# Designing a minibinder against a euryarchaeal mobile element protein

This site on a mobile element protein from Euryarchaeota mixes aromatic rings with glutamates and lysines, spread over helices and a loop. A binder has to cover the oily surface without stranding the nearby charged and polar groups away from water.

Target sequence: MYSMLKAYKYRIYPSKKQKEMIQVHFGACRFVYNWALEQKIKTYEQTGKSISRFDLQHILVHEVKPSNEWLKEANSQALLASLVNVESAFTKFFREKSGFPKFKSKKNPVQSYQMAQHYAVDFEKQIIKLPKIGEVKTILHRRFEGKLKTATISRSSTGKYYISILVDNEKDILKSRTFQNQLQ

Starting binder, 93 residues: NYIPEALFLRDNFLSALEQIKDMGDDDAYREFRKEFNKLDRYFRKKFDEYDRKGDGDDDEYNEILKEYIEQLDKLFRRLLREILKAYRREERQ

Here is the predicted structure of the unmutated complex.
Amino acid sequence: MYSMLKAYKYRIYPSKKQKEMIQVHFGACRFVYNWALEQKIKTYEQTGKSISRFDLQHILVHEVKPSNEWLKEANSQALLASLVNVESAFTKFFREKSGFPKFKSKKNPVQSYQMAQHYAVDFEKQIIKLPKIGEVKTILHRRFEGKLKTATISRSSTGKYYISILVDNEKDILKSRTFQNQLQ
Amino acid sequence: NYIPEALFLRDNFLSALEQIKDMGDDDAYREFRKEFNKLDRYFRKKFDEYDRKGDGDDDEYNEILKEYIEQLDKLFRRLLREILKAYRREERQ
Repeated sequence: MYSMLKAYKYRIYPSKKQKEMIQVHFGACRFVYNWALEQKIKTYEQTGKSISRFDLQHILVHEVKPSNEWLKEANSQALLASLVNVESAFTKFFREKSGFPKFKSKKNPVQSYQMAQHYAVDFEKQIIKLPKIGEVKTILHRRFEGKLKTATISRSSTGKYYISILVDNEKDILKSRTFQNQLQ
Repeated sequence: NYIPEALFLRDNFLSALEQIKDMGDDDAYREFRKEFNKLDRYFRKKFDEYDRKGDGDDDEYNEILKEYIEQLDKLFRRLLREILKAYRREERQ
């Protein structure tokens, strides 16, 4: 049995209020990402060592969020995903031939945020349930089976909203001729 | 082994150099590029001299590599300080 990760992208149709909450998440996750990247760079410049993700989480919870109360409007797991993403970018930069980690810009016409858990897919109701945002209407035209992994919520340059869901579907290879052809 | 470390550090420095250029600090880009080129020429000379002697051992070669890494890391950390300055300026606008 072989584990297969596949991404499924769907268009979502948030209400006006849900769009506002998604945009809060874009801003909050970008803020935390840039803050963490700044801390990683500053600590490395000063000491030659990288501040740990767990130290950053402690500072986020006990200092940064109390000083920036608007961050509390965003799902806490989404904010923590930003810390994981900074750690990954820094590791890849130092240990793999990945480019220098870039600060995120609010002027980028494509905005996104991620979360690893606490969201749900309901094929029968055609919704995605997002923490702090609620049930978002979705066209779930492709069904899947497997464990839900990281989801990415995004807004395109044309103002359309999407969710990309990473799914661990270890049985999919055994049931799909398309996957067998891709492996060749 | 010091060769992979030296190559990664050089790639890391050059990548950070592109970052400060992308952030619009052309003066910092040109200054650090100039310093890198000077460092690169100096150490190419030292490695060429080692190769021409033909009688050097691994310890001698590794000492040249250690010096290169040390000097490039100092330059890299100075560049990181400038990247932070550029980021903080952009955040104030």

All structures and binding outcomes here are computed, and none has been measured. The binder meets the target through helices 1 and 3. Every mutation is in the binder, and each variant is built on and compared with the reference, the best design up to that point.

## Variant 1

With arginine in place of Leu14 and tyrosine in place of Gln19, predicted binding is stronger. Like the glutamine, Tyr19 lies against target Phe100 and Lys102, but it also reaches Phe103 and hydrogen bonds to its backbone. Position 14 has no lasting target contact either way, so the tyrosine is the likelier cause, though it is not tested alone. Both mutations enter the reference.

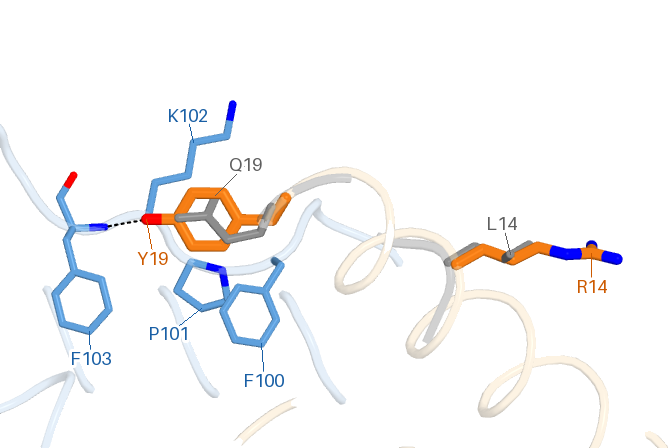
Tyrosine in place of Gln19 and arginine in place of Leu14, with old side chains gray, new ones orange and target residues Phe100 to Phe103 blue. Only one of the repeated predictions is pictured each time, with dashes for its possible hydrogen bonds; the description keeps to bonds found in a majority of the models.

## Variant 2

Methionine in place of Asn12 and tryptophan in place of Ala16 are predicted to destabilize the complex. Both helix 1 positions gain a target partner, Phe100 for Met12 and Ile41 for Trp16. However, binder Phe8 leaves target Lys97, binder Phe76 leaves target Phe93, and binder Ser15 loses its hydrogen bond to the target backbone. The added bulk may push the surfaces apart. Neither mutation is kept.

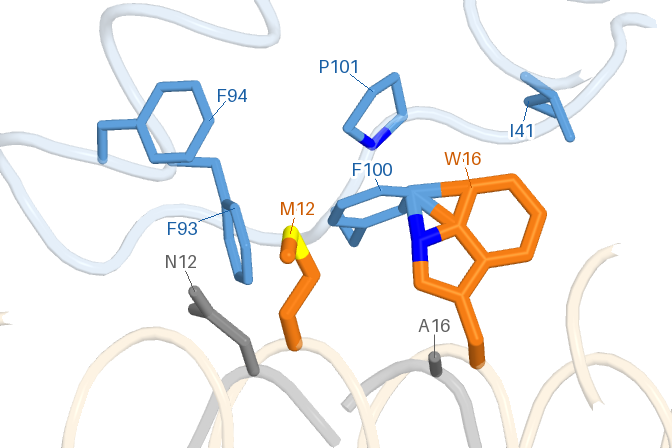
Methionine in place of Asn12 and tryptophan in place of Ala16, with target Ile41, Phe93 and Phe100.

## Variant 3

Glutamate in place of Phe76 and alanine in place of Leu80 make predicted affinity far lower. In the reference, these helix 3 residues cover a largely hydrophobic patch: Phe76 meets target Tyr44, Phe93 and Phe94, while Leu80 meets target Ile41, Tyr44, Glu45 and Phe100. The variant cannot be placed reliably on the target and is dropped. A charge among aromatic rings and a cavity beside it are both plausible costs.

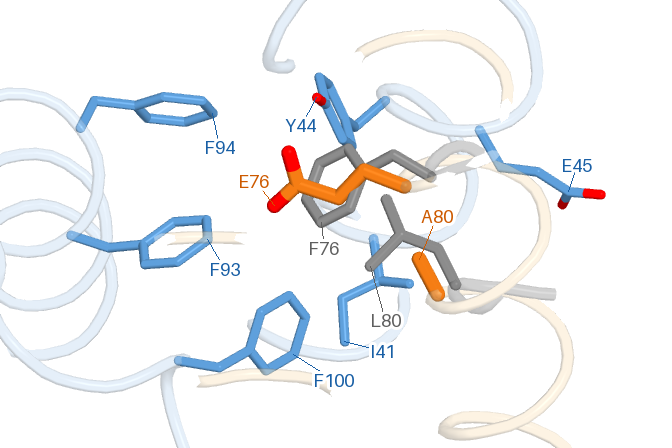
Glutamate in place of Phe76 and alanine in place of Leu80, with target Ile41, Tyr44, Phe93 and Phe100.

## Variant 4

The variant with methionine in place of Phe8 and alanine in place of Ser15 is predicted to bind better. Position 8 still rests on target Lys97. Position 15 trades a hydrogen bond with the backbone of target Phe100 for packing against Phe93 and Gly99, so a small nonpolar group may suit this spot. Both mutations carry forward, their separate effects unknown.

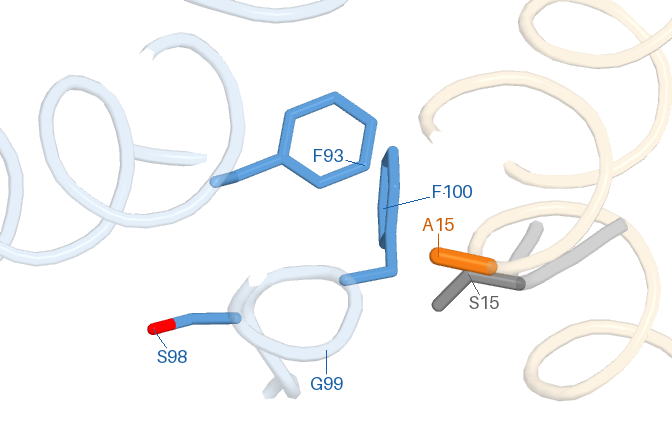
Alanine in place of Ser15, with target Phe93, Gly99 and Phe100.

## Variant 5

With glycine in place of Arg77 and methionine in place of Leu80, predicted binding is much weaker. Met80 keeps the leucine's partners, but Gly77 only grazes target Glu45, where the arginine packed. Binder Arg81 also stops packing on Glu45, and binder Phe76 leaves target Phe94, although binder Tyr87 gains target Asn34. Glycine may loosen helix 3, and flexible methionine may fit less snugly. The reference stands.

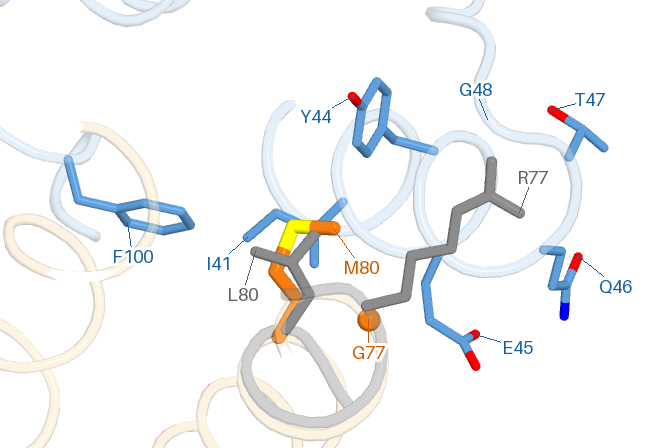
Methionine in place of Leu80 and glycine in place of Arg77, with target Ile41, Tyr44, Glu45 and Phe100.

## Variant 6

Lysine in place of Arg81 and alanine in place of Arg88 leave predicted affinity about the same. Lys81 touches target Glu45 without the former salt bridge. Ala88 gives up a salt bridge to target Glu38 but also removes a positive charge near target Lys42. These effects may offset each other, or the bridges may be worth little. Neither mutation is adopted.

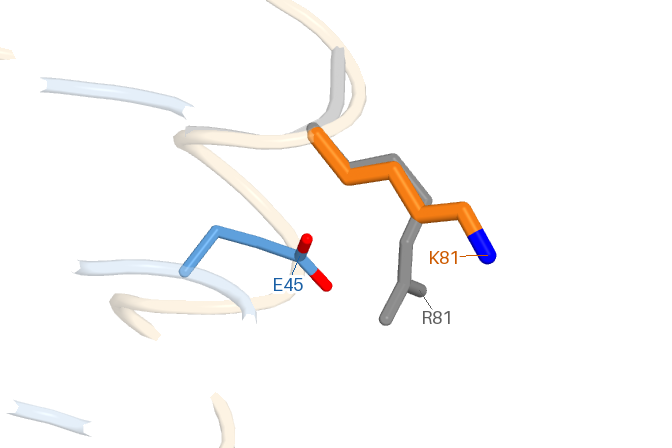
Lysine in place of Arg81, with target Glu45.

## Variant 7

Given phenylalanine in place of both Ala15 and Tyr19, the design is predicted to bind far worse. Phe19 keeps the ring contacts but, lacking a hydroxyl, loses the hydrogen bond to target Phe103. Phe15 spreads onto target Lys97 and Ser98, while binder Ala16 loses target Phe100. Crowding at the loop, the missing bond or both could be responsible, and the pair is discarded.

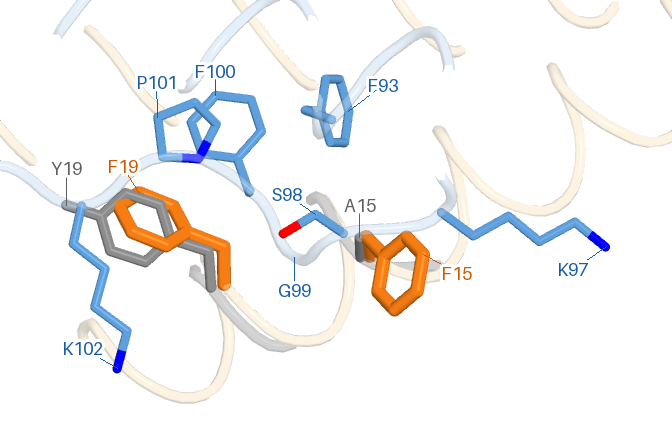
Phenylalanine in place of both Ala15 and Tyr19, with target Phe93 and Lys97 to Lys102.

## Variant 8

With glutamine in place of Asp22 and lysine in place of Arg81, predicted binding is essentially unchanged. Gln22 hydrogen bonds to target Lys102, which the aspartate only brushes, while Lys81 again lacks the salt bridge to target Glu45. A small gain may balance a small loss. The reference stays.

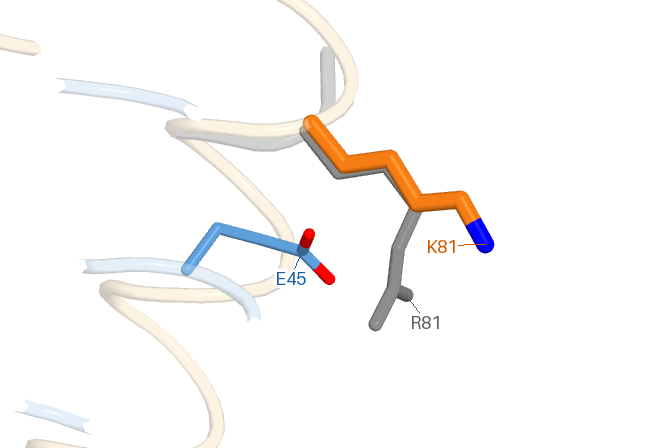
Lysine in place of Arg81, beside target Glu45.

## Variant 9

Serine in place of Asp11 and leucine in place of Tyr61 are predicted to stabilize the complex. The contacts do not explain this: Ser11 exchanges a salt bridge to target Lys97 for a marginal touch, and neither residue at position 61, in helix 3, steadily meets the target. This variant becomes the reference.

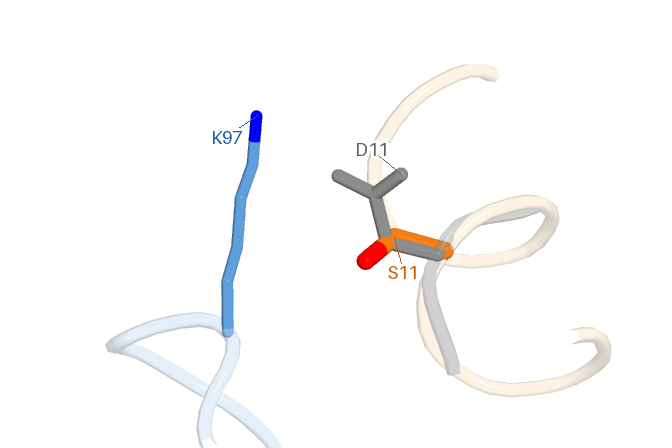
Serine in place of Asp11, with target Lys97.

## Variant 10

With valine in place of both Phe76 and Ile83, predicted affinity is much lower. Val76 loses target Phe93 and Phe94 and scarcely reaches Tyr44, whereas Val83 retains target Phe100. Binder Leu80 also slips off target Glu45, while binder Ser11 settles against target Lys97. Lost aromatic packing seems the likeliest cause, though position 83 may contribute. Both mutations are dropped.

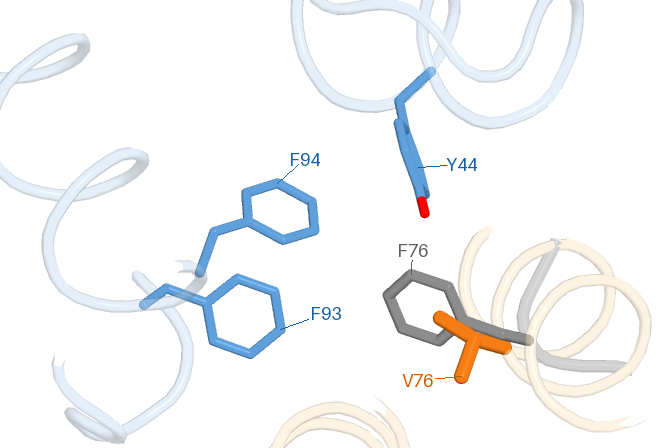
Valine in place of Phe76, with target Tyr44, Phe93 and Phe94.

## Variant 11

A design with glutamate in place of Asp73 and isoleucine in place of Leu84 is predicted to bind about equally well. The longer Glu73 turns a faint contact with target Tyr44 into packing and a hydrogen bond. Ile84 covers target Glu38, Ile41 and Lys42 as leucine does, and binder Ser11 again settles on target Lys97. The extra contacts bring no evident benefit, and the reference remains.

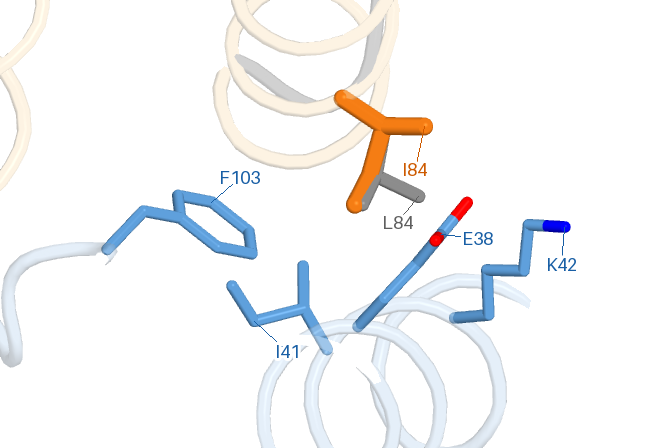
Isoleucine in place of Leu84, with target Glu38, Ile41 and Lys42.

## Variant 12

Leucine in place of Ile3 and glutamate in place of Asp59 hardly alter predicted binding. This fits conservative mutations at positions with no persistent target contact before or after. Neither is retained.

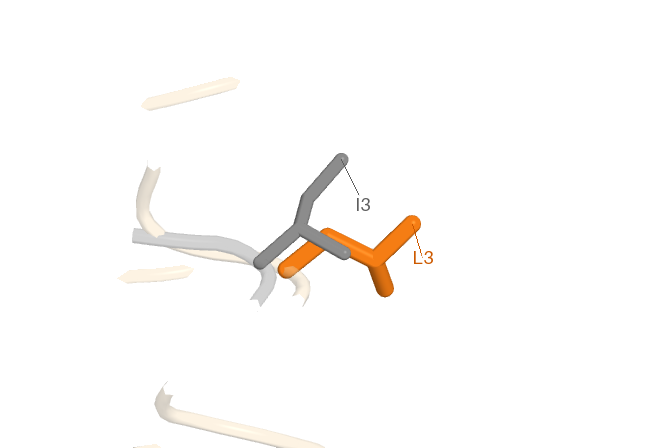
Leucine in place of Ile3, with no target residue near enough to show.

## Variant 13

Leucine in place of Ala16 and glutamine in place of Arg81 are predicted to destabilize the complex greatly. Leu16 reaches target Phe93 as well as Phe100, but binder Tyr19 stops packing on target Phe103 and binder Ile83 loses target Phe100. Gln81 lacks the salt bridge to target Glu45. Since variants 6 and 8 tolerate that loss, bulk at position 16 is the stronger suspect. The reference is unchanged.

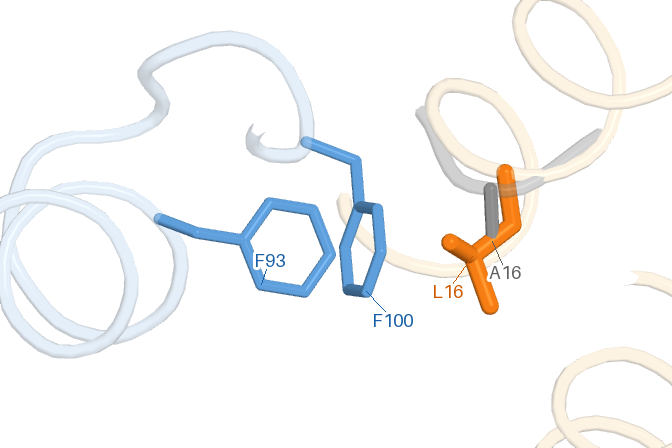
Leucine in place of Ala16, with target Phe93 and Phe100.

## Variant 14

With leucine in place of Tyr19 and alanine in place of Leu80, predicted binding is far weaker. No trustworthy bound arrangement emerges, so the new contacts are unknown. Leucine cannot supply tyrosine's hydrogen bond to target Phe103, and alanine is probably too short to span target Ile41, Tyr44 and Phe100. The variant is set aside.

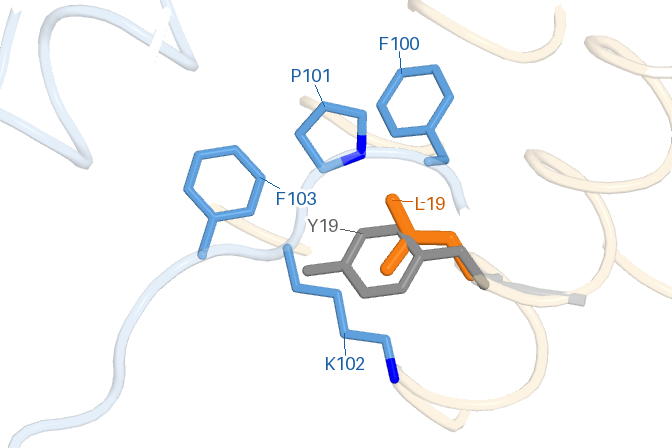
Leucine in place of Tyr19, with target Phe100 to Phe103.

## Variant 15

Glutamine in place of Ser11 and valine in place of Ala16 give much lower predicted affinity. Gln11 lies against target Lys97, which binder Met8 loses. Val16 adds target Phe93 and binder Tyr87 adds target Asn34, but binder Tyr19 loses both its packing and its hydrogen bond with target Phe103. Once more, a larger residue at position 16 appears to displace its neighbours. Neither mutation is kept.

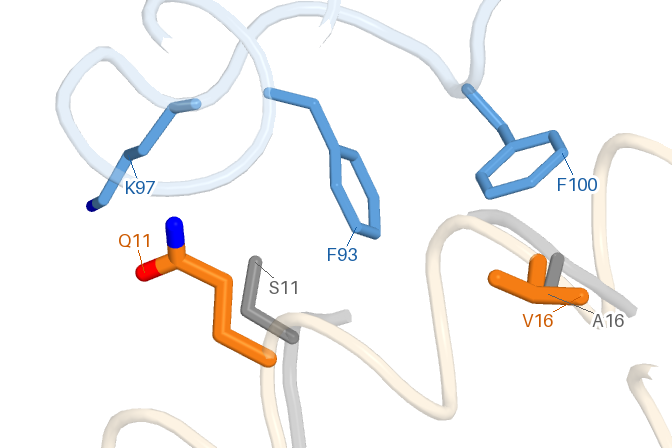
Valine in place of Ala16 and glutamine in place of Ser11, with target Phe93, Lys97 and Phe100.

## Variant 16

With glutamate in place of Asp22 and arginine in place of Gly56, predicted affinity is higher. Asp22 has no stable target contact in the reference, whereas the longer Glu22 packs against target Lys102 and forms a salt bridge with it. Position 56, in a binder loop, has no regular target partner in either form, so the glutamate is the more plausible contributor. Both mutations are kept.

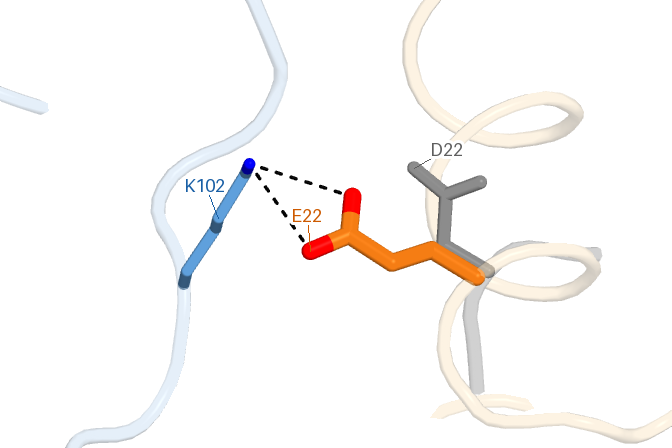
Glutamate in place of Asp22, with target Lys102.

## The resulting design

Variant 16 is the best overall. It combines the mutations of variants 1, 4, 9 and 16, has a confidently modelled interface, and is predicted to bind far better than the starting design.

Final sequence: NYIPEALMLRSNFRAALEYIKEMGDDDAYREFRKEFNKLDRYFRKKFDEYDRKGDRDDDELNEILKEYIEQLDKLFRRLLREILKAYRREERQ

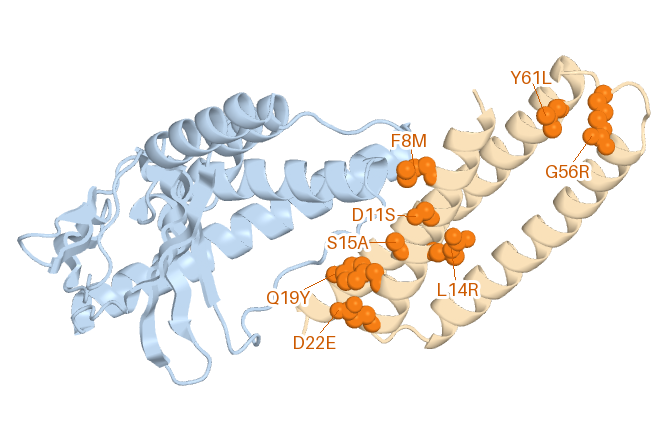
The final complex, with the target pale blue, the binder pale orange and side chains that differ from the start as orange spheres.

## What this target wants from a binder

On binder helix 3, the predictions favor large hydrophobic side chains: phenylalanine at 76 against target Tyr44 and Phe93, and leucine at 80 against target Ile41, Tyr44 and Phe100. Isoleucine at 83 and leucine or isoleucine at 84 extend this surface.

On binder helix 1, they favor alanines at 15 and 16 close to the target loop, and tyrosine at 19 to hydrogen bond with the backbone of target Phe103. Glutamate at 22 appears useful for reaching target Lys102, while the salt bridges from binder positions 81 and 88 seem dispensable.

Because mutations come in pairs, these preferences are inferences. The predictions argue against enlarging binder positions 15 or 16, shrinking 76 or 80, removing the hydroxyl at 19, or combining glycine at 77 with methionine at 80.